The target is a polymerase beta nucleotidyltransferase domain-containing protein from Actinomycetota, or possibly one domain of it, and the binder is a 68-residue minibinder.

Target sequence: MSKILEYQEPQQHLFSTNYQKILKHLVDHPSGEHTEKEVQEATSISRAGVNFALRALVKDGLVRLQKRGKMSFYSVSLENPLVRQIKVIINLLKIEPLLSTIKDLAERIILFGSSATGTNIEESDIDLFVLTNNPREALKRISGHPLAERIQLVAKKPIDFVSLKKKDPVFYDEVSRGLLIWEKKK

Starting binder sequence: MSYADLYRDKMRQVTKEVMEDTPDSTEEEYKEGLSYMIDISIPPFLEPYKEEIKEELKEEVREAYESR

Folding the sequences together gives this model.
Amino acid sequence: MSKILEYQEPQQHLFSTNYQKILKHLVDHPSGEHTEKEVQEATSISRAGVNFALRALVKDGLVRLQKRGKMSFYSVSLENPLVRQIKVIINLLKIEPLLSTIKDLAERIILFGSSATGTNIEESDIDLFVLTNNPREALKRISGHPLAERIQLVAKKPIDFVSLKKKDPVFYDEVSRGLLIWEKKK
Amino acid sequence: MSYADLYRDKMRQVTKEVMEDTPDSTEEEYKEGLSYMIDISIPPFLEPYKEEIKEELKEEVREAYESR
């Protein structure tokens, strides 16, 4: 019970309606084209409810409809910048419980790579960088979390991160362009 | 034709298409979905009439469902 006081924002408040639940499902699976039945099964919304919501999502331009014969297929596009920003929101909400386990030893936590730009797909790992004087402990805490298999964590001391600019400038630039999602209060 | 009549006709057309697309759904599922669609799509100036529009169109759903 020692960690029970760590706060988790309930994700359902942002995605609680049929429209929002279906949008989240499609945004979480951006590589696929989905039938109405597949959406129904994934969301447990009634068939009519799904049909109504998908019509609204298509009309609003967030979901693409493609007809192939008698079948309708629904998808989102990562070329749509609104879809990409919705994905970033979802990514931030997903990782918040994990971040709570390492904030006390971190100087900075940066989300980078595809999760930071909202271009991640289903098989993408979540790229996290942690600036810390205790890289080994950060790795240990993350690796012990049930969701750790999707996290690609790089933890560095400040001196080692500075040296990355010369040793691996492409990686240094990618981390530097990431989203600063937590920084220790000064 | 008033903007309220245009909105009603739009919801009628959407409901008709949903019923055609999902013939296995129940009357209550159509009513629930329609009520939800009205909640998220109704123009602000029609908000005072929202419940009246819902009841009117749900009765039309019942009539259409029973005529299957």

The site is mostly helical. The target's Ala48, Phe52 and Ala56 form a nonpolar patch bordered by Ser46, Asn51 and the positively charged Arg47, Arg55 and Lys59, while Thr17, Asn18 and Tyr19 form a second patch. The binder meets them with its first two helices and the loop between. All structures and shifts in binding described here come from computation, and none has been measured. Each design is made from, and compared with, the best so far, called the parent sequence.

What happens when two tyrosines in the binder's second helix are replaced, in Y30E+Y36A? The design ranks far worse. In the parent sequence, Tyr30 rests against the target's Ala48, while Tyr36 lies along the target's Thr17, Asn18 and Tyr19, hydrogen bonding to Thr17 and the Tyr19 backbone. Without them the binder cannot be placed reliably. Lost aromatic packing is a plausible cause, but neither change can be blamed alone.

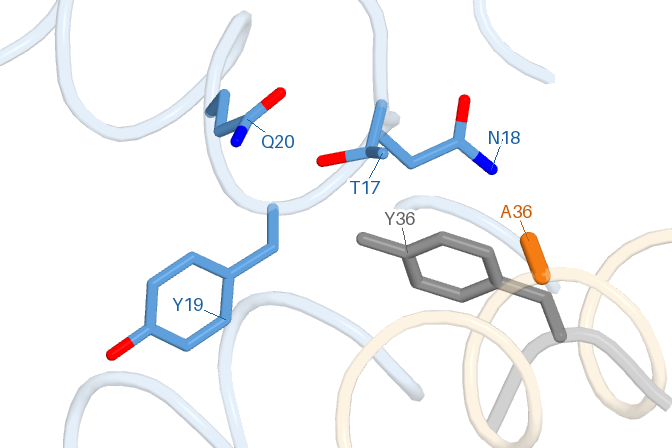
The binder's Y36A change, with the old side chain in gray, the new one in orange, and target residues Thr17, Asn18, Tyr19 and Gln20 in blue. Dashes in these pictures mark polar contacts in a single prediction; only those that persist from model to model count as bonds in the text.

Does a swap between isomers, I40L in the second helix, matter? It is predicted to bind better, and becomes the parent sequence. Leucine meets the target's Tyr19 just as isoleucine does, while the binder's Tyr36 loses its packing and backbone hydrogen bond with that residue. The contacts do not explain the gain, though leucine's greater preference for helices may contribute.

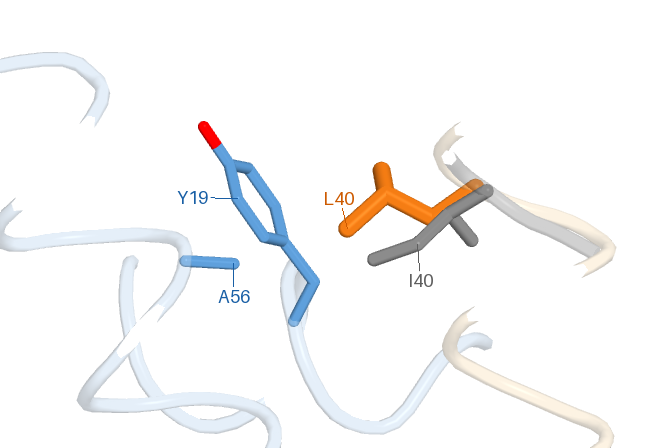
I40L on the binder, beside the target's Tyr19 and Ala56.

How does an aromatic ring fare in the first helix, with D21Y? Predicted binding is greatly reduced. The binder's Asp21 forms a salt bridge with the target's Arg55, and with tyrosine there no dependable complex emerges. The change removes a negative charge and adds bulk, and either could be responsible.

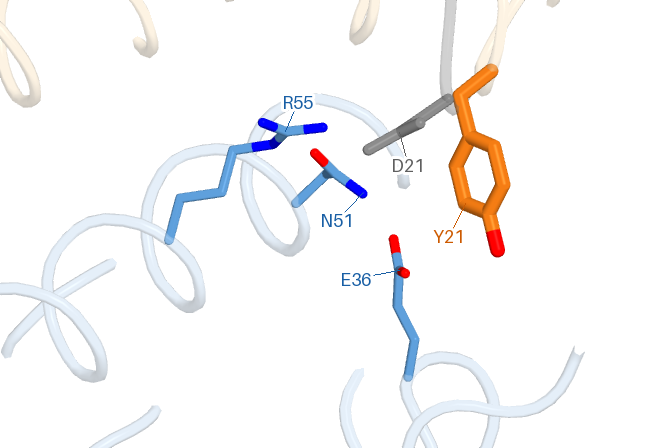
D21Y on the binder, with the target's Glu36, Asn51 and Arg55.

What if the same position takes a longer acid, in D21E? Predicted binding is essentially unchanged, so Asp21 stays. Glutamate keeps the salt bridge to the target's Arg55 and adds a hydrogen bond to Asn51, to no clear benefit. This suggests that the charge matters more than the exact reach.

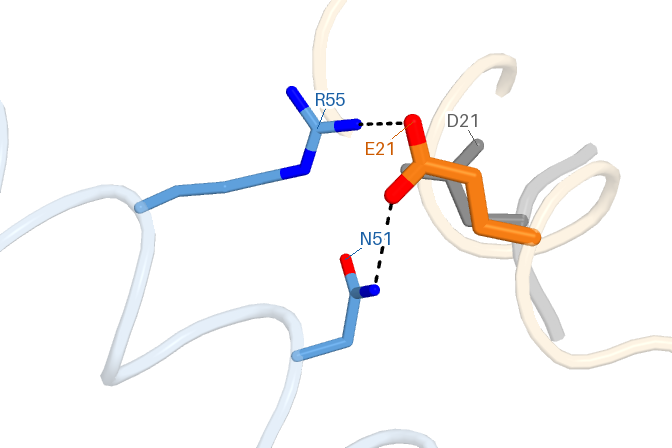
D21E on the binder, near the target's Asn51 and Arg55.

What comes of removing a hydroxyl from the binder's loop, with S25A? This design is predicted to bind far worse. The binder's Ser25 hydrogen bonds to the backbone of the target's Ala48, which an alanine side chain cannot do, and the binder's placement becomes uncertain. That small polar contact probably anchors the loop.

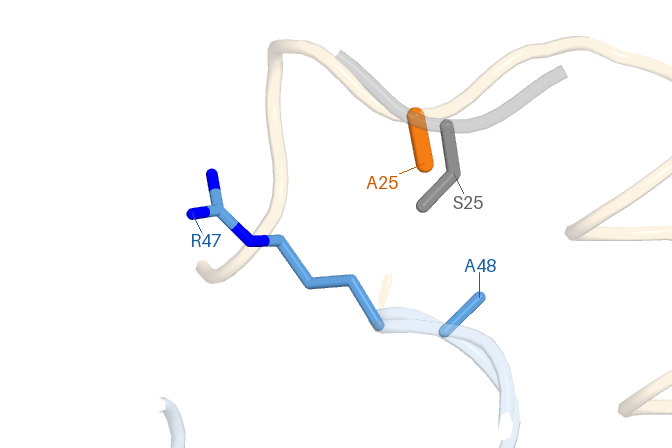
S25A on the binder, next to the target's Arg47 and Ala48.

How does the second helix respond when glycine becomes tyrosine, in G33Y? The design ranks worse. The binder's Gly33 only grazes the target's Gly49 and Phe52, whereas Tyr33 lies against the target's Pro158 and Ile159, with the binder docked differently. The likely reading is that the original arrangement has no room for a ring.

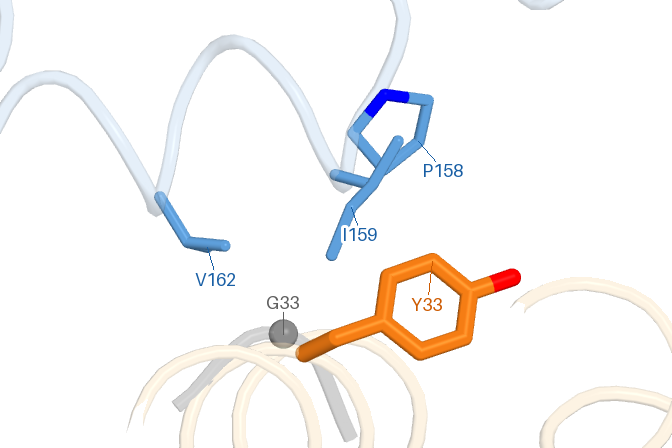
G33Y, with the old binder laid onto the new pose beside the target's Pro158, Ile159 and Val162.

And if a second-helix tyrosine is trimmed to valine, in Y30V? It ranks about the same and is not kept. The binder's Tyr30 sits against the target's Ala48, while valine only brushes Ala48 and Phe52, and the binder's Thr22 also loses its contact with Ala48. The ring at position 30 therefore seems to contribute little.

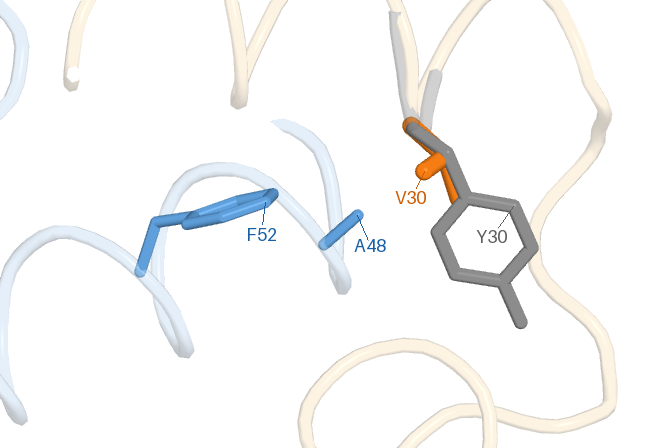
Y30V on the binder, with the target's Ala48 and Phe52.

What do two changes in the first helix, K10R+D21L, do together? They sharply reduce predicted binding, and no trustworthy arrangement is found. Arginine keeps the positive charge at binder position 10, which in the starting complex lies near the target's like-charged Lys59. Leucine removes the acid that pairs with the target's Arg55. That loss fits the other results at position 21, although this design does not separate the two changes.

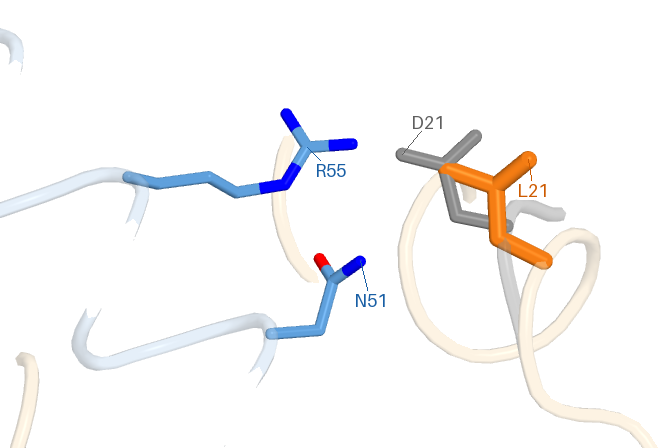
D21L on the binder, beside the target's Asn51 and Arg55.

What about D24E+M37Y, one change in the loop and one in the second helix? Predicted binding is improved, and both are carried forward. The binder's Asp24 pairs with the target's Arg47 at the start but has no consistent contact in the parent sequence; the longer Glu24 lies along Arg47 and forms a salt bridge with it. Tyr37 keeps methionine's contacts with the target's Phe52 and Ala56 and also reaches Arg55. Elsewhere on the binder, Val18 gains contact with Arg55 and Thr15 loses contact with Phe52. Either change, or both, could supply the gain.

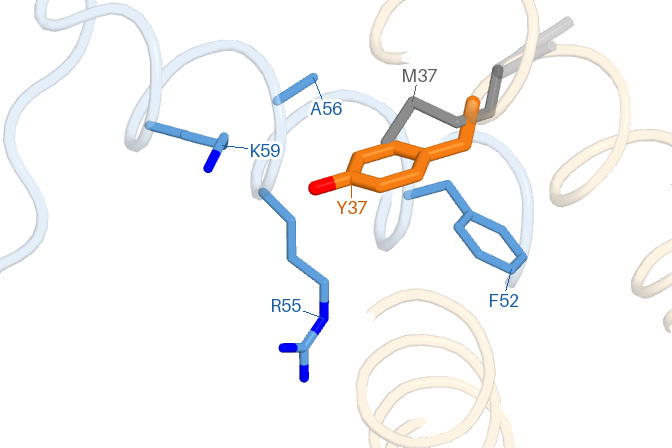
M37Y on the binder, among the target's Phe52, Arg55, Ala56 and Lys59.

Does a larger nonpolar side chain, L40F, make a difference? The design ranks about level with the parent sequence, which keeps Leu40. Leucine touches the target's Tyr19, and phenylalanine adds Ala56 and Asp60, while the binder's Thr15 regains the target's Phe52. Touching more of the target does not necessarily improve predicted binding.

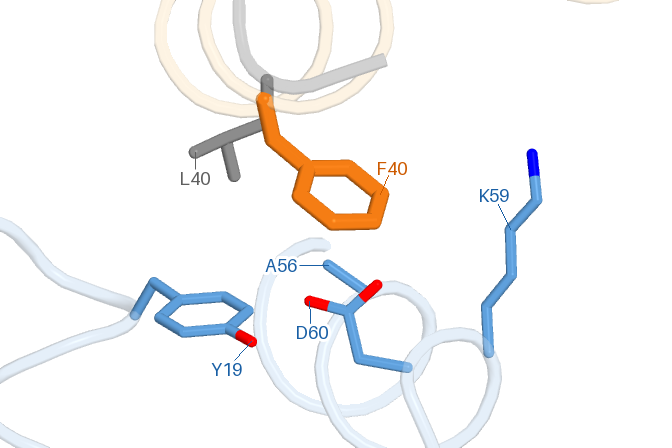
L40F on the binder, with the target's Tyr19, Ala56, Lys59 and Asp60.

What follows when an acid replaces a ring in the second helix, in Y36E? This design is predicted to bind far better and becomes the parent sequence. Tyr36 contacts the target's Thr17 and Asn18, hydrogen bonding to Thr17 and the Asn18 backbone. Glu36 keeps the packing, gives up the bond to Thr17, and bonds to the backbone of both Asn18 and Tyr19. Those target residues begin a helix, where exposed backbone NH groups tend to welcome a carboxylate, which may explain the gain.

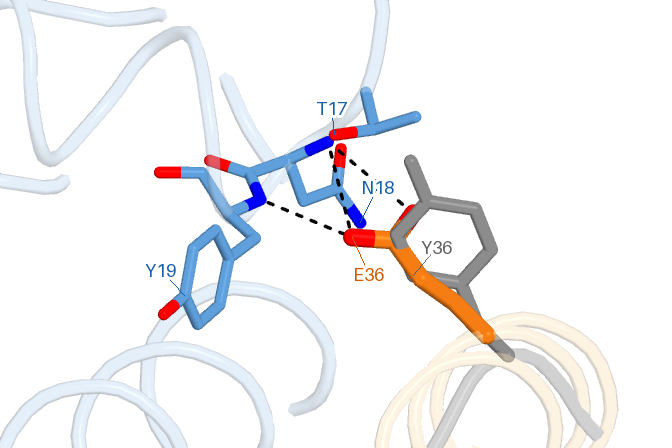
Y36E on the binder, alongside the target's Thr17, Asn18 and Tyr19.

How does this parent sequence take S25A+Y37N? It ranks worse. Ala25 lacks serine's hydrogen bond to the target's Ala48 backbone and scarcely reaches that residue. Asn37 still meets the target's Phe52 but loses tyrosine's contacts with Arg55 and Ala56. The binder's Val18 also parts from Arg55, and its Thr22 from Ala48. Both changes plausibly cost something, though their shares are unknown.

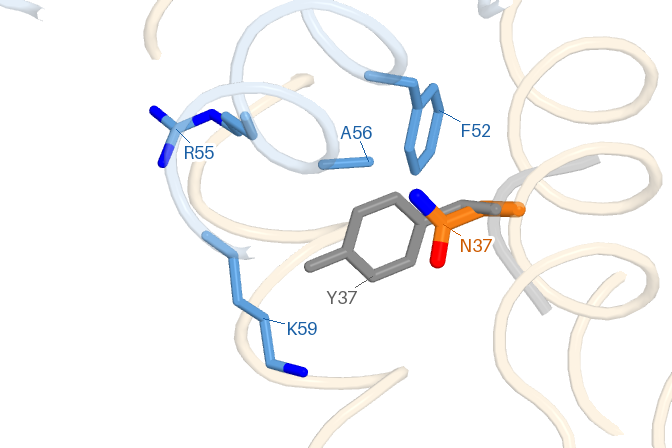
Y37N on the binder, with the target's Phe52, Arg55, Ala56 and Lys59.

What if position 40 returns to its starting residue, through L40I? Predicted binding is about the same, and Leu40 remains. Both isomers rest against the target's Tyr19. Leucine's earlier advantage does not reappear, so it may depend on the surrounding sequence, though the contacts do not show why.

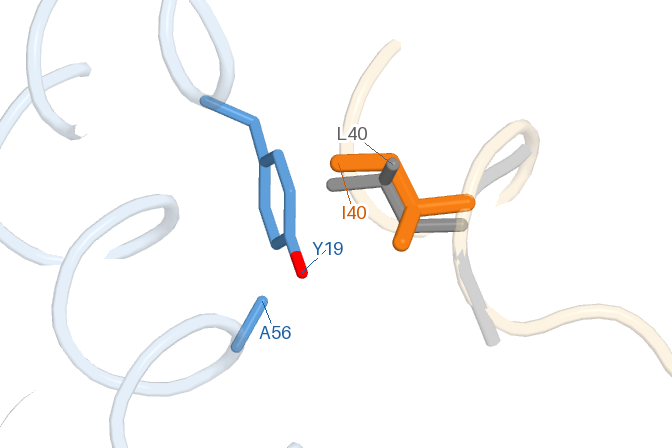
L40I on the binder, near the target's Tyr19 and Ala56.

Where does tryptophan in the second helix, G33W, leave the design? It is predicted to bind far worse. The binder's Gly33 makes only glancing contact with the target's Phe52. Trp33 presses against Ala48, Phe52 and Arg55 and hydrogen bonds to Asn51, but the binder now sits differently. As with tyrosine, the new contacts seem to come at the expense of the original fit.

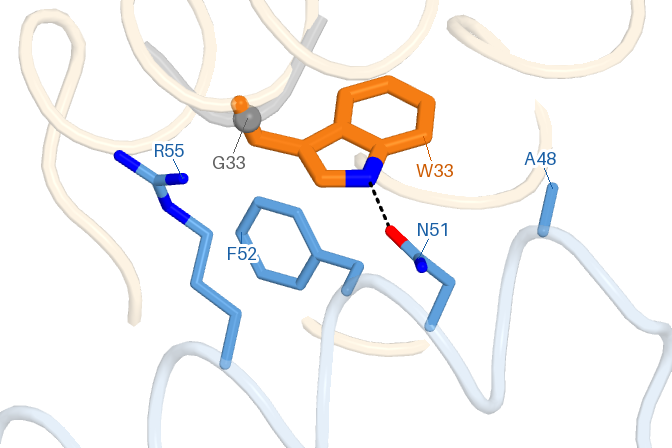
G33W, with the old binder laid onto the new pose beside the target's Ala48, Asn51, Phe52 and Arg55.

What is the effect of enlarging a first-helix valine, with V14F? Predicted binding is reduced. The binder's Val14 sits against the target's Phe52, whereas phenylalanine loses that contact and only skims Arg55. The binder's Asp21 also loses a hydrogen bond it makes to the target's Asn51 in the parent sequence, and its Lys10 comes close to the target's Lys59. The ring is probably too large for valine's place.

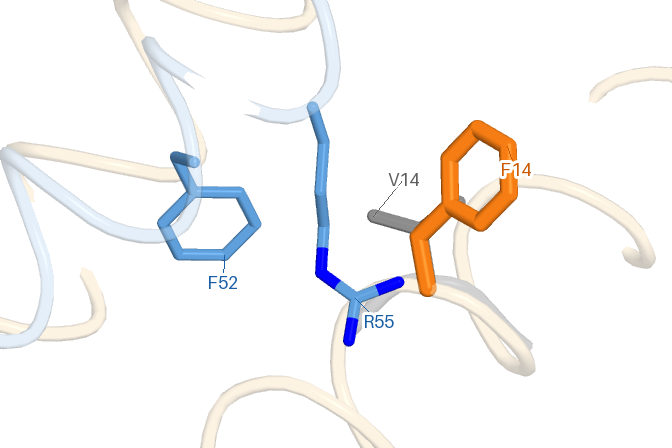
V14F on the binder, beside the target's Phe52 and Arg55.

How does an aliphatic side chain do at position 33, in G33L? The design ranks far worse. Glycine's light touch on the target's Phe52 gives way to a complex that cannot be modelled with confidence. The trouble at this position thus appears to be bulk in general, aromatic or otherwise.

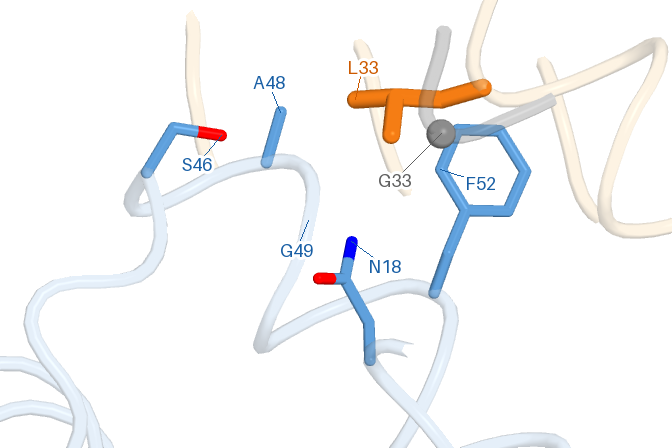
G33L on the binder, with the target's Asn18, Ser46, Ala48, Gly49 and Phe52.

And what of two valines in the second helix, G33V+Y37V? Predicted binding falls steeply, with no well-defined placement for the binder. Val33 adds bulk where glycine lies close to the target's Phe52, and Val37 removes the ring that spans Phe52, Arg55 and Ala56. Crowding at position 33 would fit the other designs there, but the two effects cannot be separated.

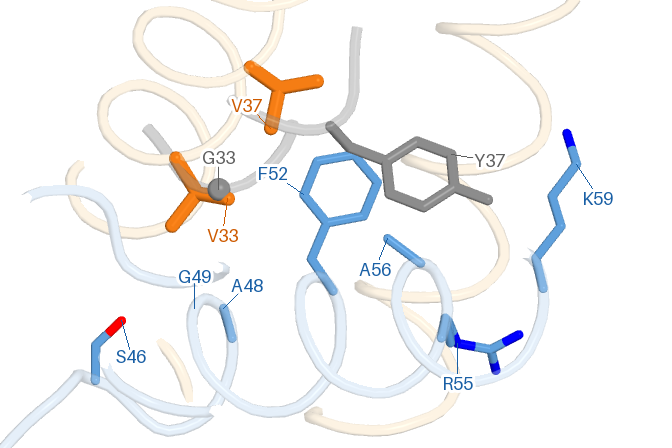
G33V+Y37V on the binder, among target residues including Ala48, Gly49, Phe52, Arg55 and Ala56.

The best design overall carries D24E+Y36E+M37Y+I40L. It ranks far better than the starting sequence, and its interface is predicted with confidence.

Final binder sequence: MSYADLYRDKMRQVTKEVMEDTPESTEEEYKEGLSEYIDLSIPPFLEPYKEEIKEELKEEVREAYESR

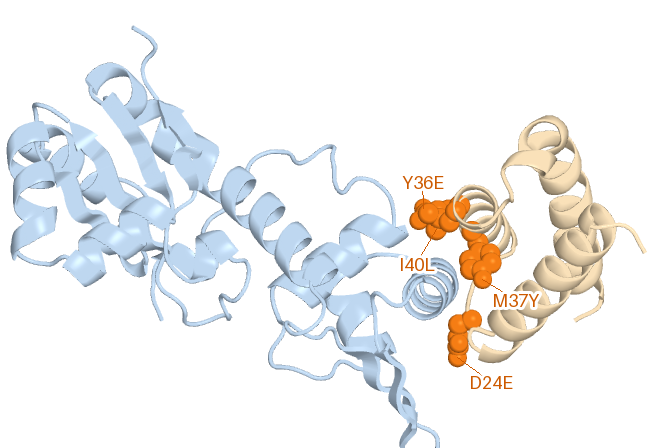
The whole final complex, with the target in pale blue, the binder in pale orange, and the side chains that differ from the start as orange spheres.

Against this target, the predictions favor a binder that surrounds the target's Phe52 and Ala48 with nonpolar side chains of fitting size. The binder's Val14, Val18, Leu34 and Tyr37 cover Phe52, although Val18 and Leu34 are never varied and Tyr37 is tested only alongside other changes. Position 14 does better with compact valine than with phenylalanine. Position 30 accepts tyrosine or valine, and position 40, against the target's Tyr19, accepts leucine, phenylalanine or, in the final setting, isoleucine.

Around that core, the predictions favor well-placed acids and hydrogen bonds. Glutamate at binder position 36, facing the backbone of the target's Asn18 and Tyr19, gives the clearest single gain. An acid of either length at position 21 pairs with the target's Arg55, as does the binder's Glu17. In the binder's loop, Glu24 reaches the target's Arg47, and Ser25 holds the Ala48 backbone. The changes to avoid are removing the charge at position 21, removing the hydroxyl at 25, placing a large ring at 14, and adding bulk at 33, where glycine appears to let the two proteins sit close together.